# Fitting a minibinder to a DUF5063 protein

A tryptophan sat at the heart of this site on a DUF5063 domain-containing protein, sharing a helix with a second tryptophan and a phenylalanine. Around this aromatic patch lay acidic side chains and loops with backbone available for hydrogen bonding.

The target: MTTDDTTRDDAVPDDVATDSDSDTTAIEDGSAAADELSSLADLTAQEASAFLTAITEVASGNSPDTAIPLLTLALSQILVAGARLGAIQDVVLLERYEADPGPDDDPDPLRDGLANLLTGIDDYVYVVDPVTSPERVGGSITNDLADIALALTHGLKHYANGRTVEALWWWQFSYLSSWGDRALASMRALHSILSHLRLDADDERVAEAEFDALHP

The starting binder, 71 residues long: RNLTPNERRVADMFRDLLEEKLGDDPEERDYLLSLIDGDHNEYFAISEKVVSYLYQNFPDDFRDLIRRFKR

Folding the sequences together gives this model.
């Protein structure tokens, strides 16, 4: 691990197995690893941007009839991105982590728009661990979405500054420590809401058909 | 502000490390602790400043903390 030794005297071969066969492998491994991280960062940035665009559009209140399906889809898609981040090896921070992505955007307009949309259905409760802790923990879909957006935005700021490793480390760390749990909890709640909307719509059509049949 | 169990666990681990390492600099410690306590509208932006500080100044301890969290 001492490749930061500026002289690299071990690179001078003493003769046989100084890795002349390994030169191609080492080059391939180094180039392949860098390409994989860059490709992953590009994909994750695209997915994070799409999530932010989706929830911002929902928060605008312009399409309330599609809000619940769109939030459900956005969470599904970001959960795939998070699962990918959780499946790779730990991202290793550079020797100098550049942590300051700049000032955060004000989250209040997003939070307020989502809270207005989700009035009456925003809160949920779950059991922390049904085997070891019967404690019930409350949550809010609005706060979850806002916190996910903040975490994704921090990584996007690193990414926009060319700090690919910092972005990936942050997205991976924040997924495992925070927004993965929040996305899962909100997804569970949103699925219940979506199911009620679809089942209740069917009941209304049945009831209307029964009324029409009785009054020809 | 409701923290998830993992968020609380991470916050507690960061708080403990800050208190262990910054006994000699209570002004900086108290500032960094305020970024964890969640009185602000920011979550991991506050934690990211703490992350950067710990990584720059105590990198081995920070890596051990992250390794323990992921277990």
């Amino acid at each position: 691990m001492t490749t930061d030794d500026t002289t690299r005297d071990d690179a001078v071969p003493d003769d046989v197995a100084t890795d002349s066969d390994s030169d191609t492998t080492a080059i391939e491994d180094g180039s392949a690893a860098a390409d994989e991280l860059s490709s992953l960062a590009d994909l994750t940035a695209q997915e994070a941007s799409a999530f932010l665009t989706a929830i911002t559009e929902v928060a605008s209140g312009n399409s309330p009839d599609t809000a619940i399906p769109l939030l459900t889809l956005a969470l599904s898609q970001i959960l795939v991105a998070g699962a990918r981040l959780g499946a790779i090896q730990d991202v290793v921070l550079l020797e100098r982590y550049e942590a300051d992505p700049g000032p955060d955007d004000d989250p209040d307009p997003l939070r307020d728009g989502l809270a207005n949309l989700l009035t009456g259905i925003d809160d949920y409760v779950y059991v922390v661990d049904p085997v070891t802790s019967p404690e019930r923990v409350g949550g809010s879909i609005t706060n979850d979405l806002a916190d996910i957006a903040l975490a994704l935005t921090h990584g996007l700021k690193h990414y926009a500054n060319g700090r690919t490793v910092e972005a990936l480390w942050w997205w991976q760390f924040s997924y495992l420590s925070s927004w993965g749990d929040r996305a899962l909890a909100s997804m569970r709640a949103l699925h219940s809401i979506l199911s009620h909307l679809r089942l209740d719509a069917d009941d209304e059509r049945v009831a209307e058909a029964e009324f029409d049949a009785l009054h020809p | 502000r409701n923290l998830t169990p993992n968020e609380r666990r991470v916050a507690d681990m960061f708080r403990d490390l800050l208190e262990e390492k910054l006994g000699d600099d209570p002004e900086e410690r108290d500032y960094l602790l305020s970024l964890i306590d969640g009185d602000h509208n920011e979550y991991f932006a506050i934690s990211e400043k703490v992350v950067s500080y710990l990584y720059q100044n105590f990198p081995d301890d920070f890596r051990d903390l992250i390794r323990r969290f992921k277990r």

Each round made one or two swaps in the baseline, the best design up to that point. The structures were computed, and every change in binding described here was a prediction rather than a measurement.

## Helix 3 and the surface around Trp170

Round 1 tried S52Q on the binder's third helix, where Ser52 rested against the target's Tyr97 and Ala99. Predicted binding held level, and the swap was not kept. Glutamine retained only the Ala99 contact, suggesting that the serine's touch on Tyr97 mattered little.

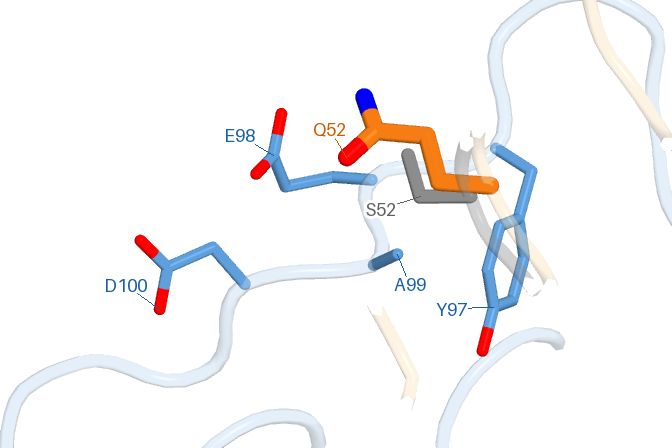
S52Q, with the old side chain in gray, the new one in orange, and target residues including Tyr97 and Ala99 in blue. Throughout, dashed lines are the polar contacts of just the one model drawn; some don't hold up in repeat predictions, and the text doesn't count them.

In round 2, E48L replaced a binder glutamate that hydrogen-bonded to the target's Tyr97 and His158 and also lay against Ala99 and Trp170. The result was a large predicted loss. The variant could not be placed reliably on the target. Leucine cannot make those hydrogen bonds, and its branched shape may also have fitted poorly.

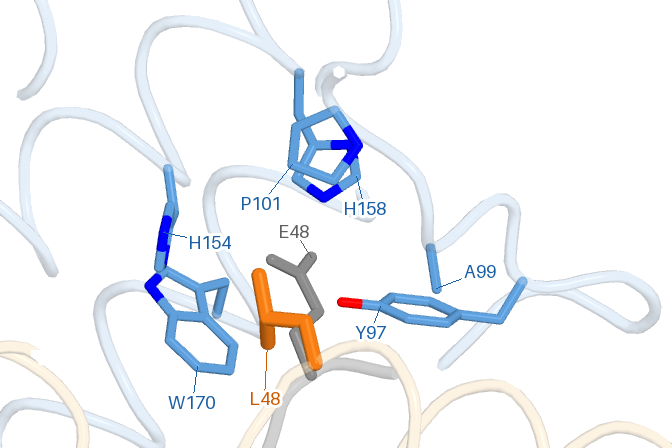
E48L laid onto the earlier pose, among target residues Tyr97, His154, His158 and Trp170.

The binder's Phe44, which leaned on the target's Trp170, was changed by F44H in round 3. The prediction hardly moved, and phenylalanine stayed. Histidine only grazed the target's Asp147, so the contacts did not explain why giving up the aromatic packing cost so little.

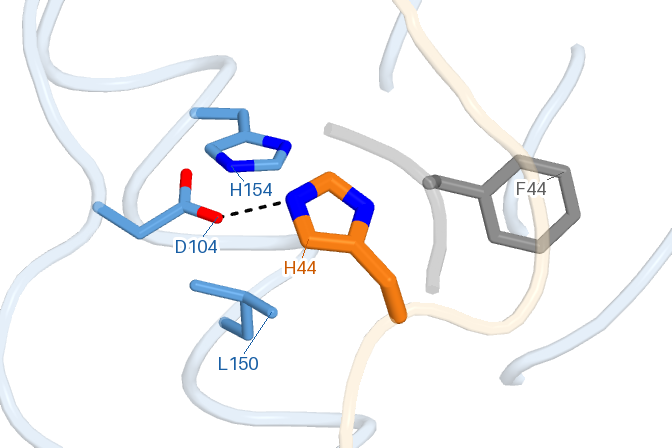
F44H near target Asp104, Leu150 and His154, with the old binder laid onto the new pose.

Round 4 made A45T at a binder position with no consistent target contact. It brought neither a predicted gain nor a loss and was set aside. Threonine brushed the target's His154, while the binder's Gln56 lost its hydrogen bond to the backbone of target Tyr97.

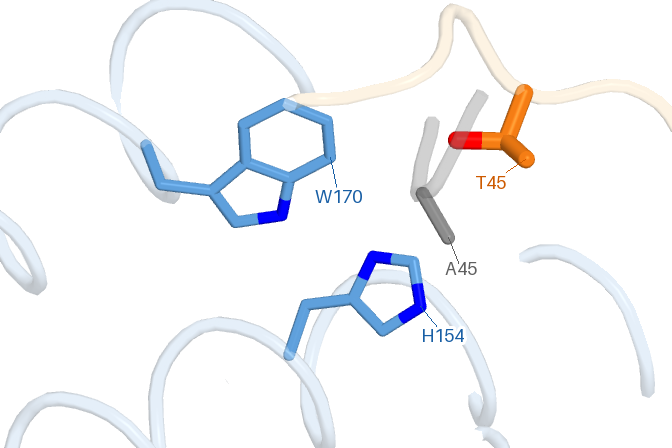
A45T beside target His154 and Trp170, with the old binder laid onto the new pose.

## Around the target's Phe173, Ser177 and Ser178

Round 5 paired V10L with Q56R. The binder's Val10 sat against the target's Phe173 and Ser177, and Gln56 bonded to the backbone of target Tyr97. Predicted binding was essentially unchanged, so neither swap went forward. Leucine kept the Phe173 contact, arginine lay on target Ala99, and the binder's Glu7 lost its backbone bond to Ser177. The swaps may have been individually neutral or may have offset each other.

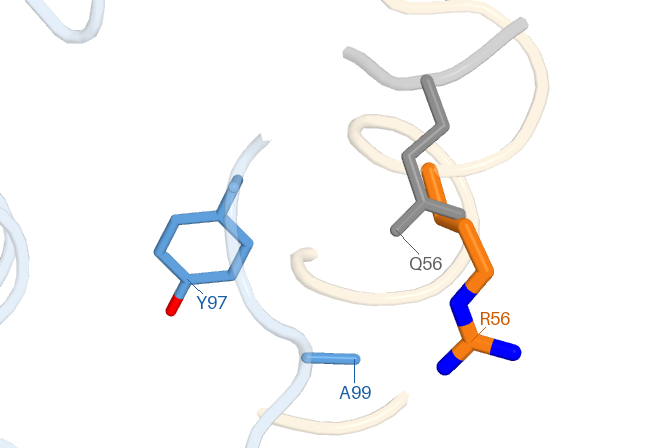
Q56R with the target's Tyr97 and Ala99.

Y43F, in round 6, removed the hydroxyl from a binder tyrosine that touched the target's Leu150. A predicted loss followed. The ring now met target Ser178, and the binder's Asn2 and Asn6 picked up contacts with target Val137 and Leu176, respectively. The hydroxyl may have suited these partly polar surroundings, although no lost hydrogen bond accounted for the result.

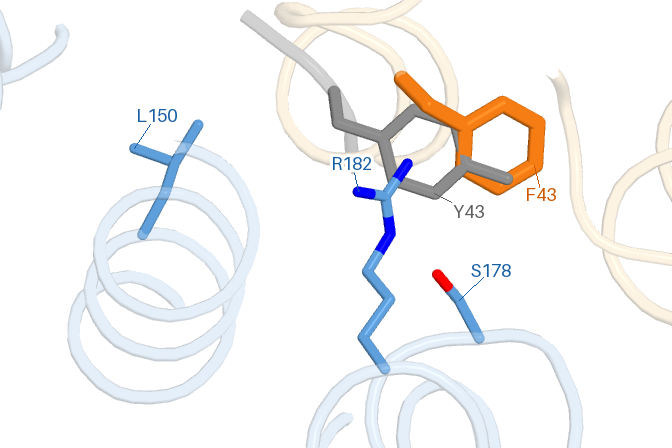
Y43F among the target's Leu150, Ser178 and Arg182.

Round 7 combined E7M and I66K. The binder's Glu7 formed a salt bridge with target Arg182, a hydrogen bond to Ser178 and a backbone bond to Ser177, while Ile66 covered the target's Trp169 and Phe173. Together the swaps produced a large predicted loss. No dependable model of the complex emerged. Removing a charge pair and pushing a charge into a hydrophobic patch were both plausible causes, and this round could not separate them.

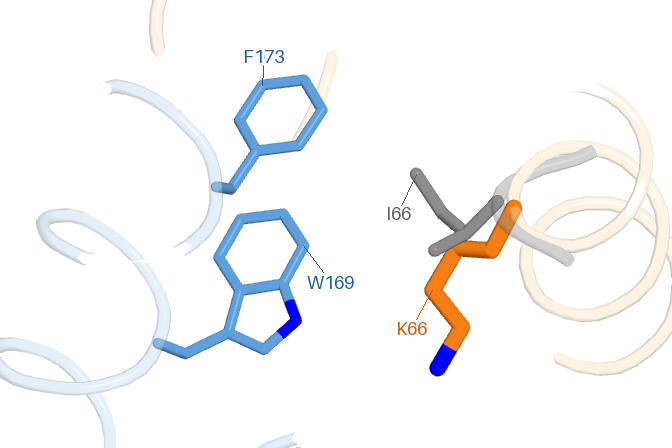
I66K laid onto the earlier pose, next to target Trp169 and Phe173.

## Helix 3 and the target's acidic rim

Round 8 introduced Y55R. The binder's Tyr55 lay against the target's Leu93 and Tyr97 and hydrogen-bonded to the Leu93 backbone. This was a predicted gain, and the variant became the baseline.

Arginine stretched along the target's Leu93, Arg96 and Glu98, bonded to the backbones of Glu95 and Arg96, and formed a salt bridge with Glu166. Its charged tip can donate several hydrogen bonds at once, which probably suited both the loop backbone and the nearby acid. Elsewhere, the binder's Thr4 and Asn6 gained bonds to target Asp181, while its Glu48 lost the bond to target His158 and its Ser52 lost its packing.

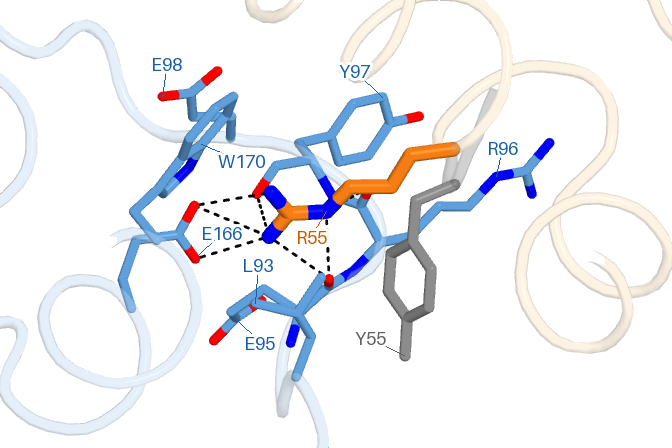
Y55R with target residues including Leu93, Glu95, Arg96 and Glu166.

Round 9 reversed a charge with E48R. In the new baseline, the binder's Glu48 rested on the target's His154 and Trp170, close to the equally negative Asp104. The swap gave a predicted gain and was carried forward. Arginine kept both ring contacts and made a salt bridge with Asp104, though the binder's Val51 slipped off Trp170. The likely benefit was relief from repulsion, achieved with a longer, more flexible side chain than the leucine tried earlier.

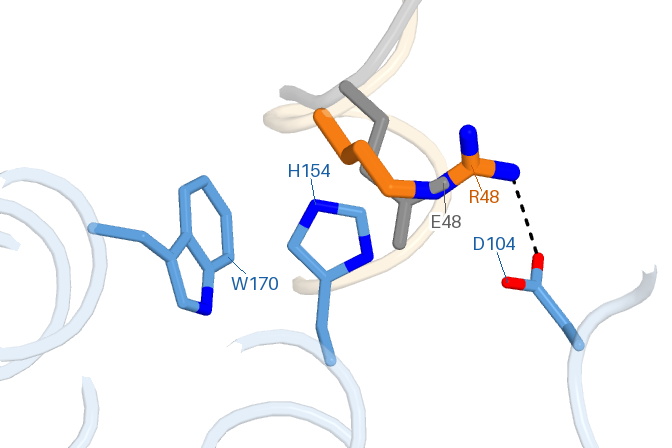
E48R beside the target's Asp104, His154 and Trp170.

## The binder's two ends

In round 10, E7F replaced the binder glutamate that engaged the target's Ser177, Ser178 and Arg182, this time with no accompanying swap. The predicted loss was large. As in round 7, the binder found no trustworthy placement. Neither phenylalanine nor methionine can reproduce a carboxylate's bonds, which pointed to Glu7 as a polar anchor.

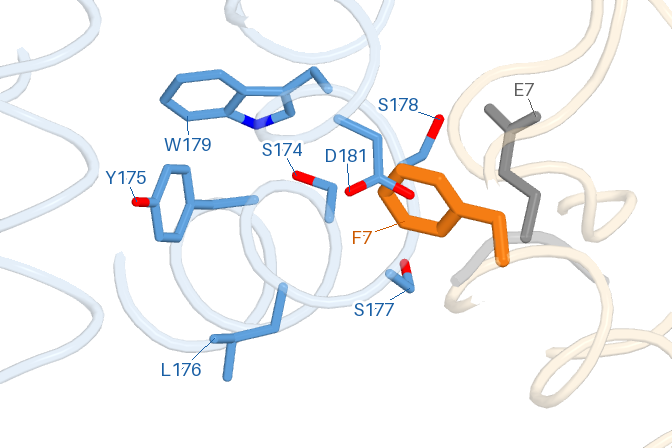
E7F laid onto the earlier pose, with target residues including Ser177, Ser178 and Asp181.

Round 11 added acids to the binder's loops through N2E and H40D. Asn2 touched target Gly138 and bonded through its backbone to target Arg182, whereas His40 had no regular partner. The pair came out as a predicted loss. Glu2 kept those contacts and added a bond to the Gly138 backbone, and Asp40 remained free. However, the binder's Arg1 moved near the like-charged Arg182, and its Asn6 and Val10 lost contacts with target Asp181 and Phe173. Extra negative charge may have been unwelcome on this acidic target, but neither swap could be blamed alone.

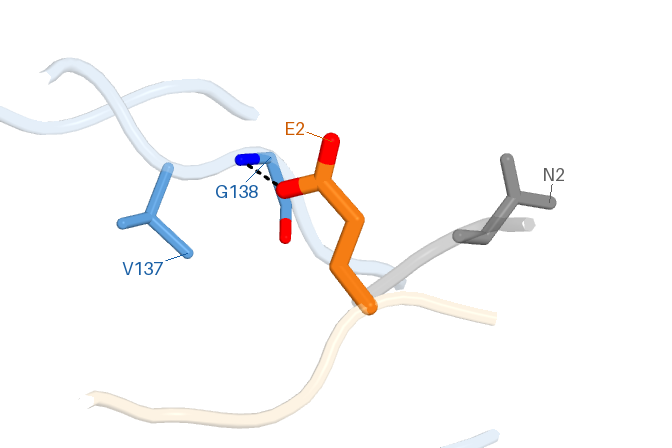
N2E next to the target's Val137 and Gly138.

V10L returned in round 12, alongside K70F. The binder's Val10 touched target Phe173 and Ser177, while Lys70 touched target Asp90 and Leu176 and hydrogen-bonded to Gln172. The prediction stayed flat, and the baseline stood. Both new side chains met Phe173, and Phe70 also kept the Leu176 contact. Added hydrophobic packing may have balanced the lost polar bonds.

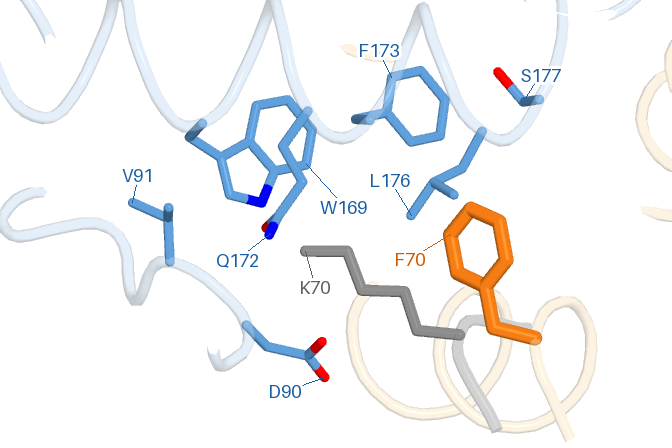
K70F among target residues Asp90, Gln172, Phe173 and Leu176.

## Helix 3 along the target's Arg96 and His154

Round 13 tested R55H at the binder arginine that held the backbone of target Glu95 and Arg96 and paired with Glu166. It caused a large predicted loss. Histidine still touched the target's Leu93 and Arg96 but made none of those polar bonds, probably because it is shorter and mostly uncharged.

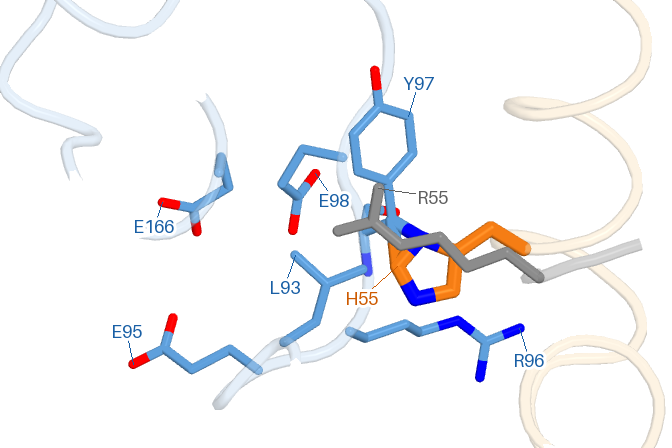
R55H with the target's Leu93, Glu95, Arg96 and Glu166.

The binder's Asn57, which only skimmed target Arg96, was lengthened by N57Q in round 14. Predicted binding was about the same, and asparagine remained. Glutamine made equally faint contact, as might be expected at the edge of an interface.

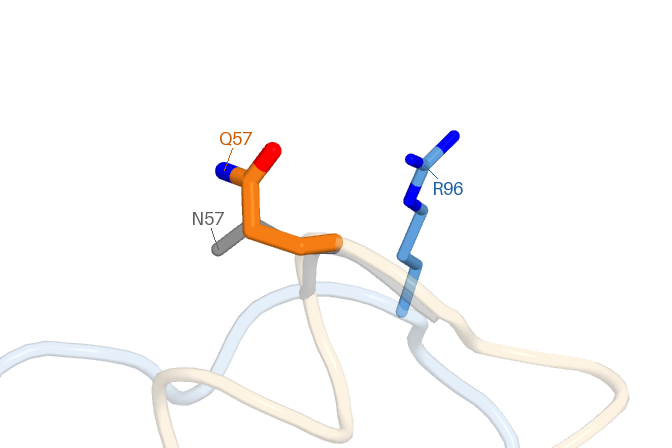
N57Q beside the target's Arg96.

Round 15 brought L32H and R48M together. Leu32, on the binder's second helix, had no lasting target contact, while Arg48 paired with target Asp104 and lay on His154 and Trp170. A predicted gain put both swaps into the baseline.

His32 made no lasting contact either, and methionine kept the two ring contacts without the salt bridge. Nearby, the binder's Asn41 bonded to target Asn143, its Tyr43 backbone bonded to target Asp147, and its Phe44 reached target Ser174. Neither swap could take sole credit, but positive charge at position 48 appeared dispensable. A flexible, unbranched side chain that did not repel Asp104 may have been enough.

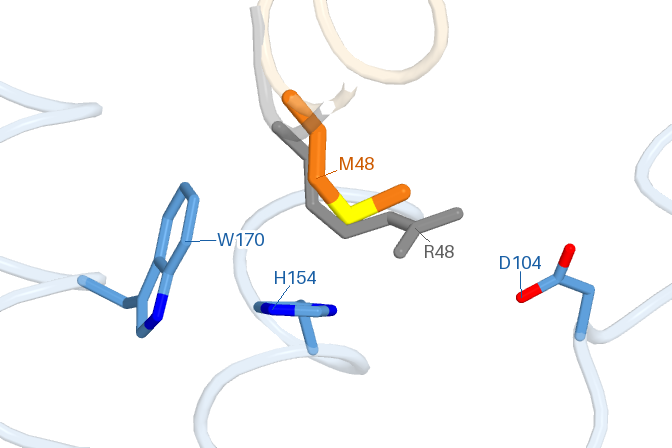
R48M with the target's Asp104, His154 and Trp170.

In round 16, R55G removed the binder side chain that linked the target's Leu93 to Glu98 loop with Glu166. The outcome was a large predicted loss. Glycine scarcely reached target Arg96, and the whole binder shifted, rearranging bonds as far away as target Asp181. Losing the arginine's grip was the likely cause, perhaps compounded by glycine's tendency to loosen helices.

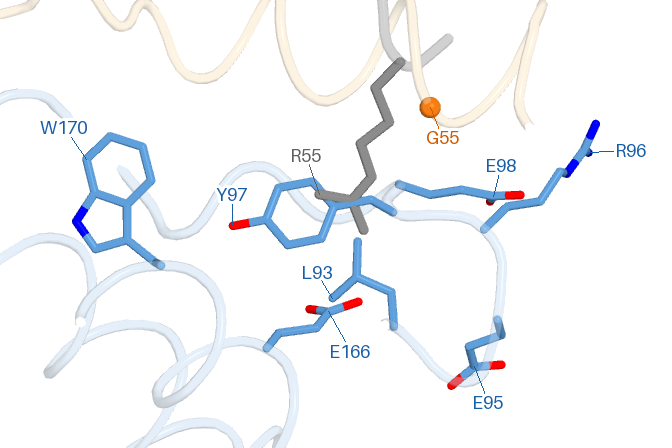
R55G among target residues including Leu93, Arg96 and Glu166.

Round 17 tried R55V, again replacing the arginine bonded to the target's loop backbone and Glu166. This too was a large predicted loss. Valine touched only target Leu93, and the binder again moved. A short hydrophobic side chain apparently could not stand in for arginine's reach and polar bonds.

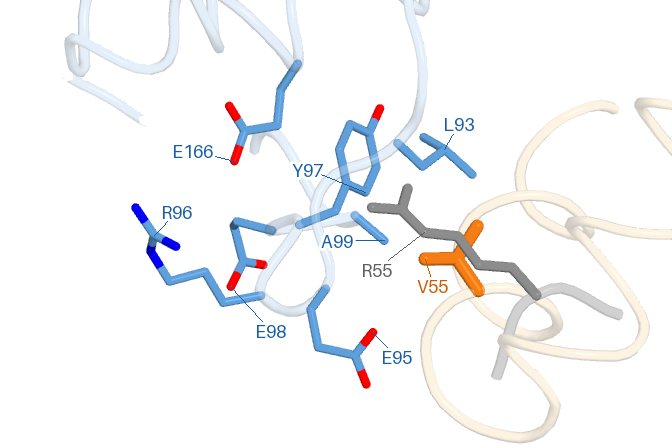
R55V near the target's Leu93, Arg96, Glu98 and Glu166.

## The interface as a whole

The best design was the one from round 15, carrying L32H, E48M and Y55R relative to the start. It showed a large predicted gain over the starting binder, with a confidently modelled interface.

Its sequence: RNLTPNERRVADMFRDLLEEKLGDDPEERDYHLSLIDGDHNEYFAISMKVVSYLRQNFPDDFRDLIRRFKR

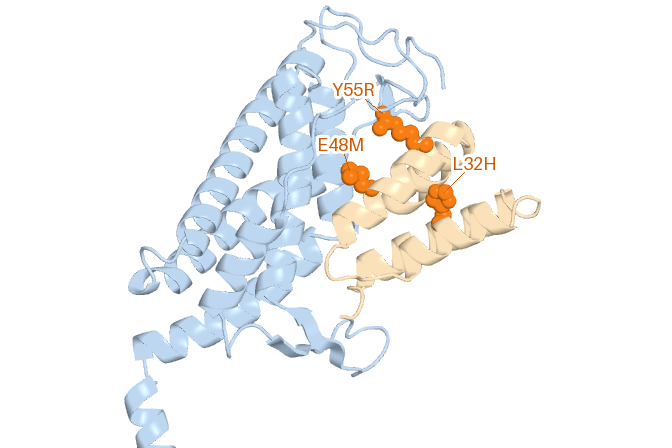
The final complex, with the target in pale blue, the binder in pale orange, and the side chains changed by L32H, E48M and Y55R as orange spheres.

The predictions favored two charged anchors on the binder. Arginine at position 55 reached the target's Glu166 and the backbone of Glu95 and Arg96, outperforming tyrosine, histidine, glycine and valine. Glutamate at position 7 engaged the target's Ser178 and Arg182, supported by bonds from the binder's Thr4 and Asn6 to target Asp181.

Between these anchors, the favored design covered the target's Trp169, Trp170 and Phe173 with hydrophobic side chains from binder positions 10, 44, 51, 62, 66 and 69. Position 48 did best with long, flexible methionine or arginine across target His154 and Trp170, and position 43 preferred tyrosine to phenylalanine. The swaps tried at 44, 45, 52 and 57 made little predicted difference.

The predictions argued against shortening Arg55 or making position 7 hydrophobic. They also disfavored glutamate at 48 near target Asp104, leucine there in the starting design, and acids added together at 2 and 40. Lysine at 66 remained suspect, though it was never tested alone.